Tuning a helical minibinder against an Hpt domain

A glutamate set right beside a patch of leucines stood out at this site, on an Hpt domain-containing protein from a Pseudomonadota bacterium. A glycine-rich loop and more acidic residues lay nearby. Nothing here was made or assayed, so all structures and binding outcomes are computed predictions.

Target: MHKGILDAEIVQGLVDLETDGSPGLIAELLALLQDSAPQAFDAIATGIARADAPAVSSAAHSLKSSFANLGATDLSRVCMEIEQGARRGDLGGAAERLGELKAGFPAVEQALRELTLSLAK

Starting binder: SDEERRFKRLVRQLFRRFKAFARRTARGGGEEDREILQEDKDDFLGALFLYLQYLIERRREERERERER

Backbone model:
Amino acid sequence: MHKGILDAEIVQGLVDLETDGSPGLIAELLALLQDSAPQAFDAIATGIARADAPAVSSAAHSLKSSFANLGATDLSRVCMEIEQGARRGDLGGAAERLGELKAGFPAVEQALRELTLSLAK
Amino acid sequence: SDEERRFKRLVRQLFRRFKAFARRTARGGGEEDREILQEDKDDFLGALFLYLQYLIERRREERERERER
């Protein structure tokens, strides 16, 4: 059960794609996310430490899109907040927001894993 | 709809191409092969993004029509 972790409309779209000729789609998306998210977390952290707002904005933008595509809309919104602040040159809340991303990411991973297992039946 | 089906076909085609190339390069491909793999990944994810945005927008339009009644 993925209530509240993943957007139901996005999840239905992903399931429709996988069951209509794209077996392994969601598992591949999860693998891609597990590869890219730690790199983006590190890029945001490094950008904050160096006061490099463009670097923070770029990494947050990429991560925002990744979460949105998988239905993790709460974490995507947090990424958008980091991105928008960084575009204004304001990194003041970025470290706290990054902490929220890191704290919420395992639940997104687990929800996607459970979804892939339910489709393997 | 015909448009939705075309989006799904494109996503399926690009996903299959990405996976097939990933298998081929698993034997230790060079830098050129990694660049092609990255391009195929980007094409697949781009098409997926467009399809999901299409679905979200159509469902949003349907909800707006219902509220205007």

The 69-residue binder used its first helix to cover target L17, the D20 to G24 loop, L25 and E28. Its second helix ran across target L32, L29, L25, L14, N69, I10 and E9. Each candidate was built from and compared with the template, meaning the best design up to that point.

With F44L and F49L included, the binder was predicted to fall far short of the template. Binder F44 had rested on target L25 and L29, and F49 on target N69, both from the second helix. The candidate had no reliable docked arrangement. Smaller side chains may have left the leucine patch underfilled, though the two mutations could not be separated.

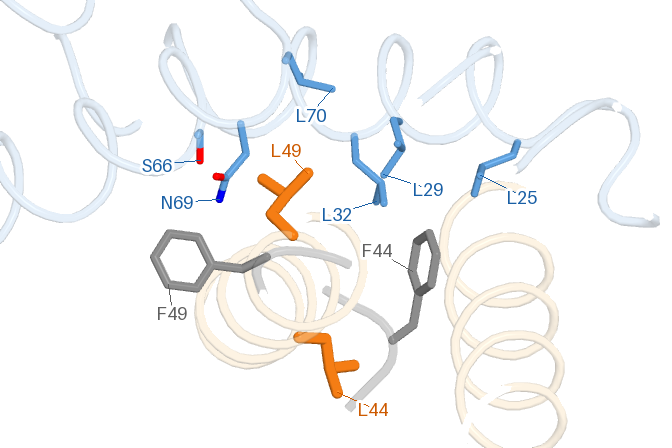
F44L and F49L near target L25, L29, L32 and N69, with old side chains in gray, new ones in orange and target residues in blue. These views use one predicted model apiece and draw its polar contacts as dashes; only those that persist from model to model count as bonds in the text.

The next change was F15I with R59N, and the modelled hold became much looser. Binder F15 had spread across target S22, G24, L25 and E28, while R59 hydrogen-bonded to the backbone of target E9. No convincing complex emerged. Isoleucine lacks the flat face of a ring and asparagine lacks arginine's reach, so either could have contributed.

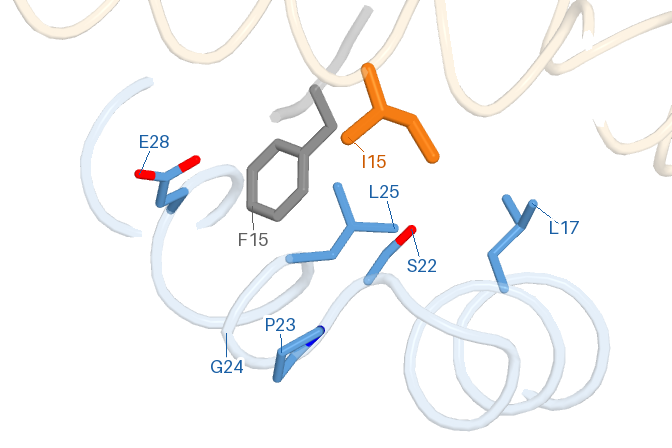
F15I beside target S22, G24, L25 and E28.

Relative to the template, L52N, R63E and E68R made the predicted interaction stronger. Binder L52 had leaned on target I10, L14 and N69. Asparagine kept the I10 contact and hydrogen-bonded to the N69 backbone, while binder L48 gained contact with N69 and F49 lost it. R63E gave up a salt bridge to target E9, and position 68 had no lasting contact either way. The new hydrogen bond was a plausible source of the gain, and all three mutations entered the template.

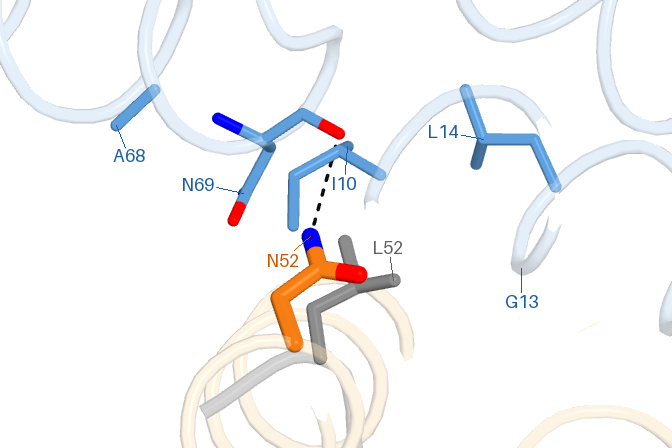
L52N among target I10, L14 and N69.

Carrying F15L, F44Y and L45Y, the binder was expected to underperform the template badly. The two phenylalanines had covered the target's loop and leucines, whereas binder L45 only grazed target L29, L32 and N69. The candidate could not be placed with confidence. Possible causes included losing the ring at 15 and pushing a hydroxyl into a greasy patch at 44.

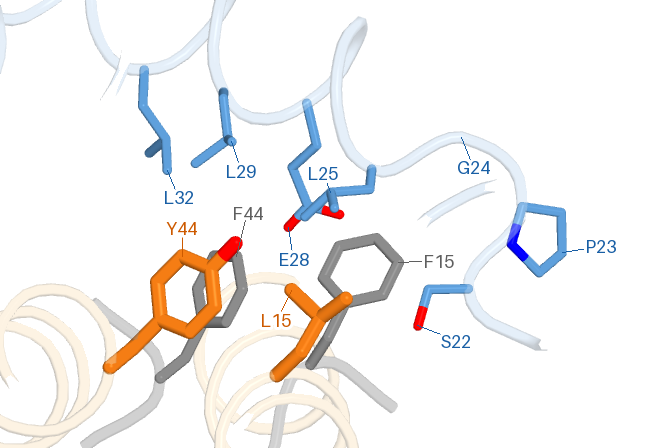
F15L and F44Y facing target S22, G24, L25, E28 and L29.

K8S with V11M left the computed grip far looser. Both original residues, on the first helix, had touched target L17, and K8 also paired with target D20. No dependable binding mode remained. Serine offers neither the length nor the charge of lysine, and methionine may have crowded the space that valine filled.

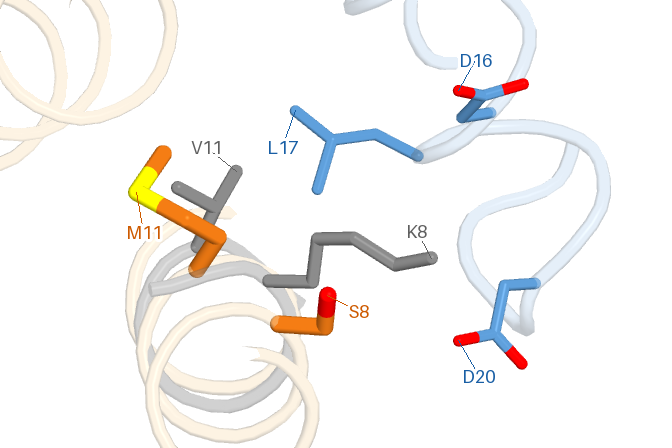
K8S and V11M near target D16, L17 and D20.

Against the template, R16L, F18S and I56F weakened the predicted interaction greatly. Binder R16 had hydrogen-bonded to the backbone of target G21, which a leucine side chain cannot do. S18 lost the old ring's contacts with target E28 and L32, and F56 failed to keep isoleucine's contact with target I10. The salt bridge from binder K8 to target D20 went too, so the damage was widespread.

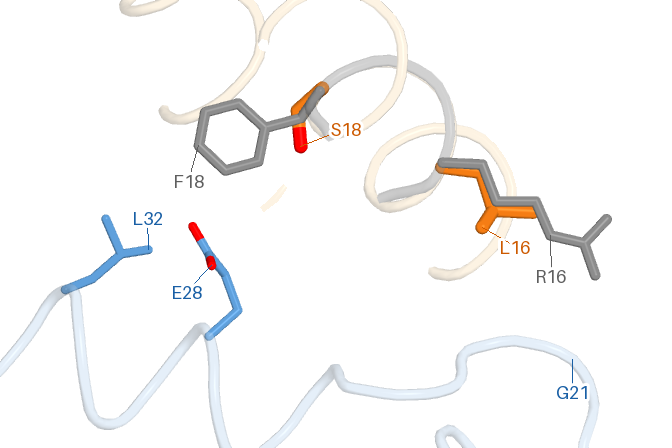
R16L and F18S with target G21, E28 and L32.

A binder containing L55F and R59E was predicted to trail the template by a wide margin. On the second helix, R59 had formed a salt bridge with target D7 and lain against E9, and glutamate did neither. F55 lost leucine's faint contact with target E9 and G13. Reversing a charge beside two acids seemed the likelier problem.

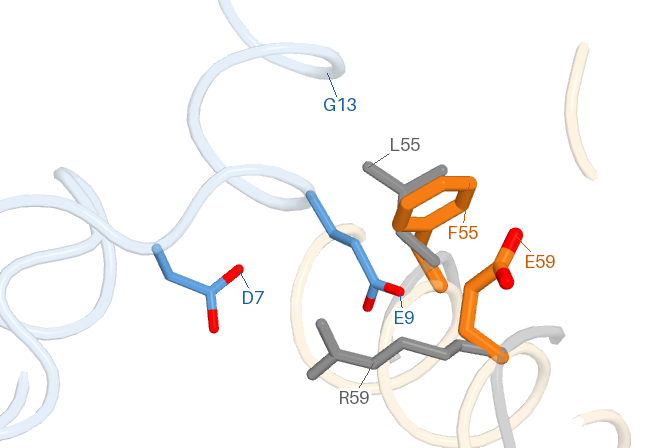
L55F and R59E near target D7, E9 and G13.

Then came F18Y with A22K, and the modelled hold was tighter. Binder F18 had lain against target E28 and L32. Tyrosine dropped the L32 contact but stayed on E28 and hydrogen-bonded to it. Binder A22 had made no steady contact, whereas lysine reached the same glutamate with a salt bridge. A hydroxyl and a positive charge both suit a carboxylate, and both were carried forward.

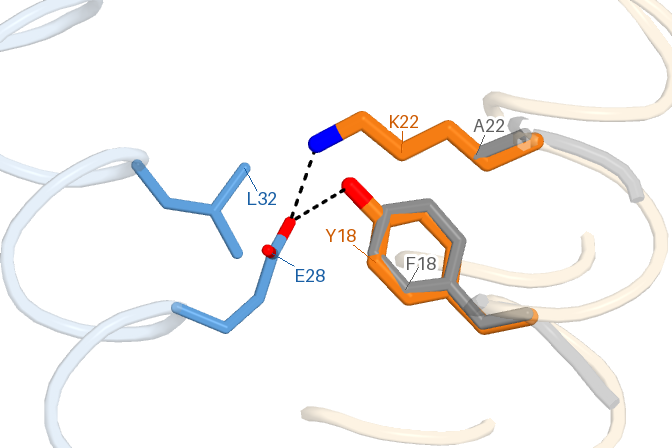
F18Y and A22K with target E28 and L32.

Compared with that template, K22E and F44L made the predicted interaction weaker. The salt bridge from binder position 22 became a pairing of like charges with target E28. Meanwhile binder L44 did not keep the phenylalanine's contacts with target L25 and L29, suggesting that leucine was too short there. Either loss could have explained the decline.

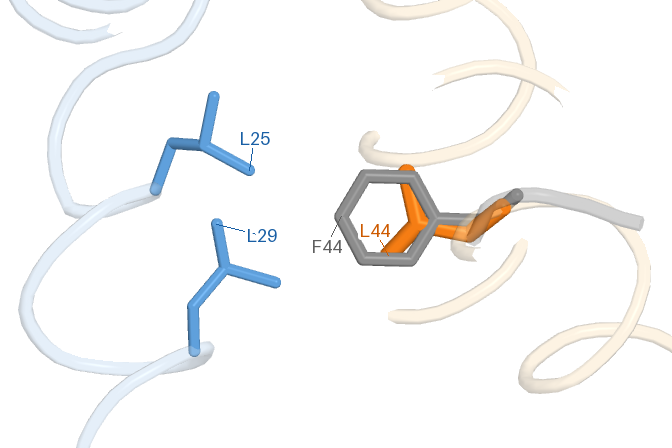
F44L opposite target L25 and L29.

With F15M and K41R in place, the binder was expected to underperform the template. Methionine still touched target S22 and L25 but no longer covered G24 or E28, and binder Y18 lost its hydrogen bond to E28. Arginine lay on target L32 just as lysine had. That pointed toward the missing ring as the main cost, without proving it.

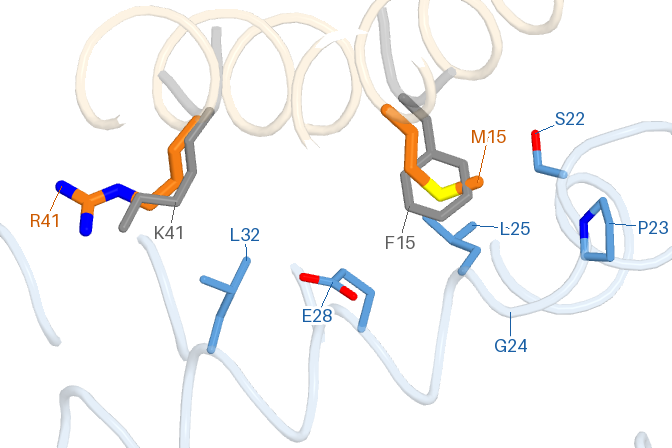
F15M and K41R with target S22, G24, L25, E28 and L32.

F49A with L55I left the computed hold neither tighter nor looser. Binder F49 by now only brushed target N69, as did alanine, so the ring appeared dispensable. I55 settled more firmly than leucine against target E9 and also met I10, but binder E62 came near the like charge of E9. The template was retained.

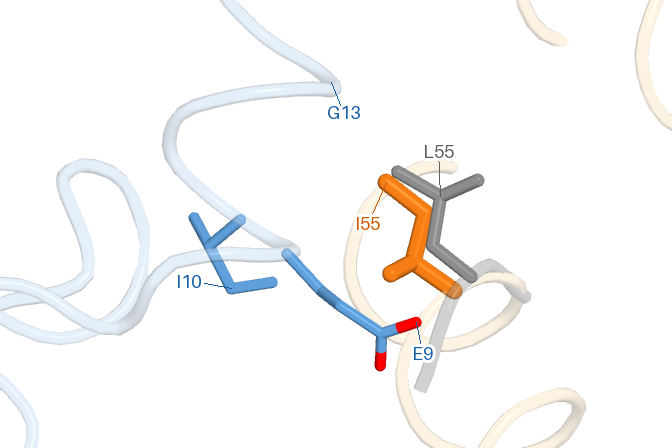
L55I beside target E9, I10 and G13.

Relative to the template, K22M and L55A made the modelled interaction much weaker. Uncharged methionine could not sustain the salt bridge to target E28, and the hydrogen bond from binder Y18 disappeared with it. A55 only skimmed target E9, and a new hydrogen bond from binder Y51 to the target G13 backbone did not compensate. Both replacements of K22 thus fitted the idea that its charge mattered.

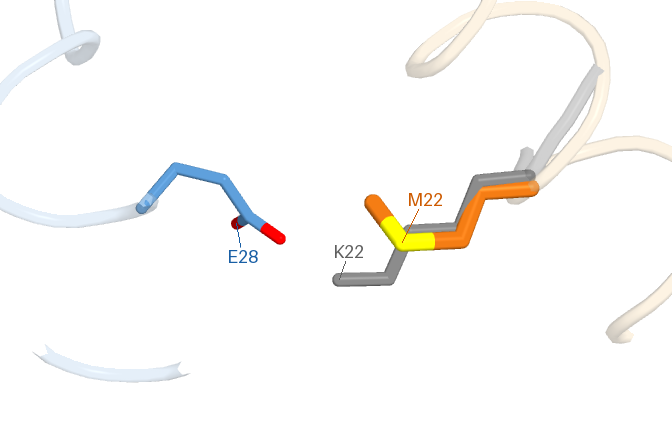
K22M next to target E28.

Once F15S and L48R were included, the binder was predicted to do far worse than the template. Binder F15 had covered the target's loop, and L48 had nestled against target L14, L29 and N69. There was no trustworthy complex to inspect. Serine would strip away most of one hydrophobic contact, while arginine would put a charge among leucines.

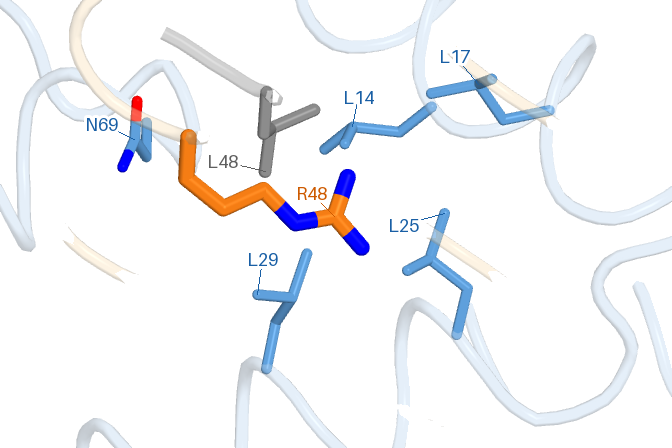
L48R, overlaid on the earlier design's pose, among target L14, L29 and N69.

The change to K19M and F49A made the predicted hold tighter. On the first helix, methionine lay against target E28 as lysine had, and alanine again only brushed target N69. Binder R59 lost a salt bridge with target E9, so the contacts did not explain the gain. Since F49A had earlier been part of a neutral pair, K19M was a tentative explanation. Both joined the template.

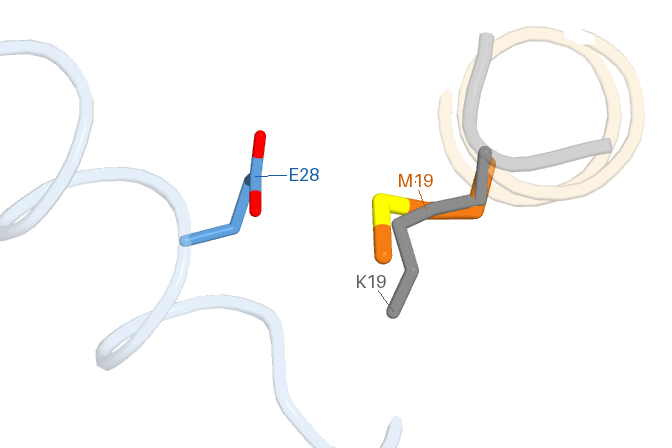
K19M against target E28.

Compared with the new template, E3R, R60D and R65P made the computed interaction neither stronger nor weaker. None of these positions, near the binder's ends, touched the target consistently before or after. That probably explained why even charge reversals and a proline were tolerated. They were not kept.

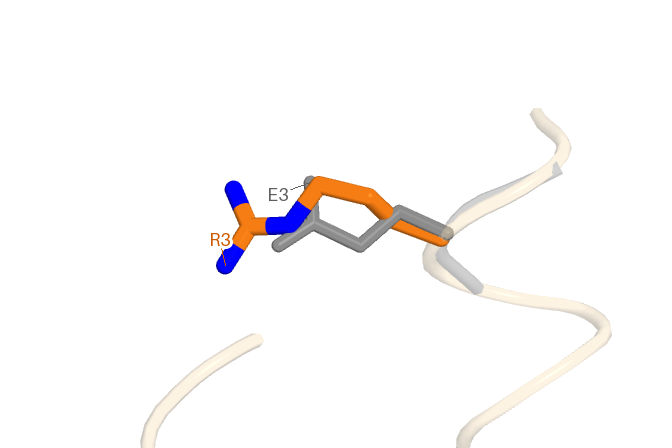
E3R, with no target residue close enough to draw.

With R16T and K41F, the binder was expected to lag far behind the template. Threonine lost arginine's contact and backbone hydrogen bond with target G21, presumably for lack of reach. The salt bridge to target D20 also passed from binder R12 to K8. F41 still rested on target L32, making position 16 the more obvious suspect.

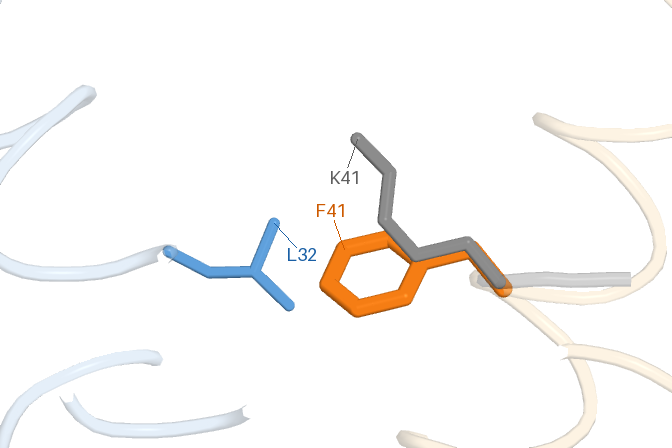
K41F beside target L32.

R16E, K41Y and L55I together loosened the modelled hold sharply. Binder E16 no longer held target G21, while Y41 kept contact with target L32 and I55 lay against target E9. Binder R59 took over from R58 in pairing with E9. Every replacement of R16 had lost the G21 hydrogen bond and fared badly, though always alongside other mutations.

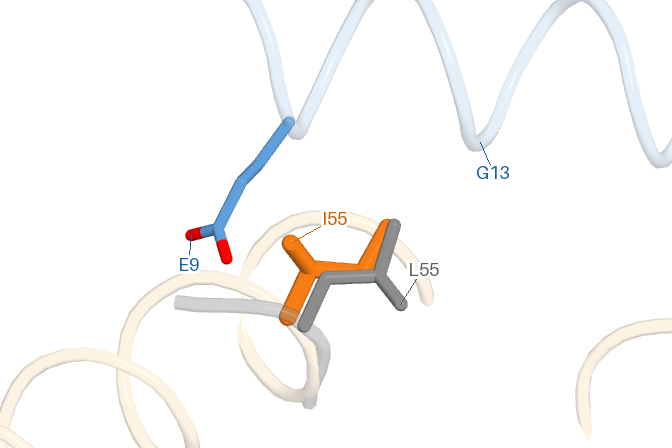
L55I near target E9 and G13.

Relative to the template, K8E, F44K and Y51R made the predicted interaction far weaker. Binder K8 had touched target L17, Y51 had covered target G13 and L17, and F44 had sat on target L25 and L29. No credible docking survived. The mutations probably hurt by placing charges on hydrophobic surface and an acid near target D20.

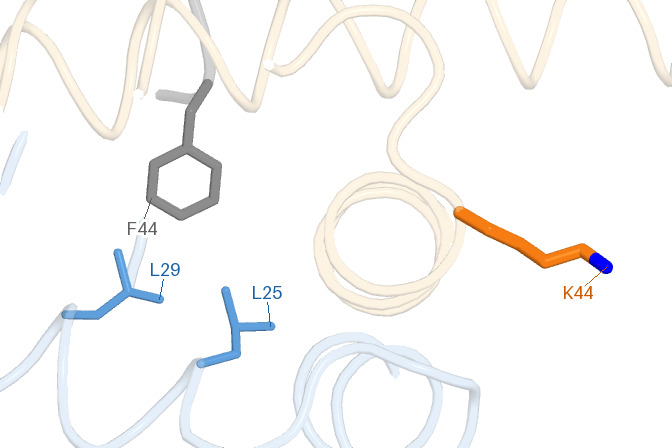
F44K, overlaid on the earlier design's pose, by target L25 and L29.

The best design overall carried F18Y, K19M, A22K, F49A, L52N, R63E and E68R. It was predicted to bind far better than the start, with a confidently modelled interface.

Final binder: SDEERRFKRLVRQLFRRYMAFKRRTARGGGEEDREILQEDKDDFLGALALYNQYLIERRREEEERERRR

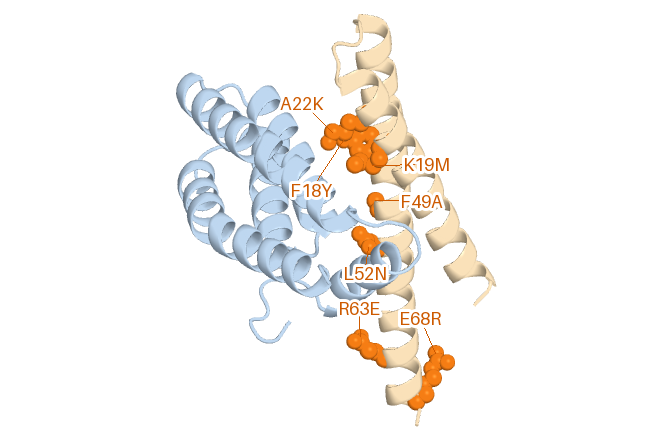
The whole final complex, with the target in pale blue, the binder in pale orange and side chains that differ from the start as orange spheres.

Taken together, the predictions favored a hydrophobic center: binder F15 over the target's loop and L25, F44 on target L25 and L29, and L48 against target L14 and L29, with V11 and Y51 covering target L17. Around it they favored polar partners: binder Y18 and K22 for target E28, R16 for the G21 backbone, N52 for the N69 backbone, R12 for D20, and R58 and R59 for E9 and D7. Methionine suited binder position 19, and alanine was enough at 49.

The predictions argued against replacing the rings at binder positions 15 and 44, putting charges on the target's leucines, shortening R16, or pointing acids at target E28 and D7. Because mutations always came in groups, these preferences were inferred from patterns across candidates.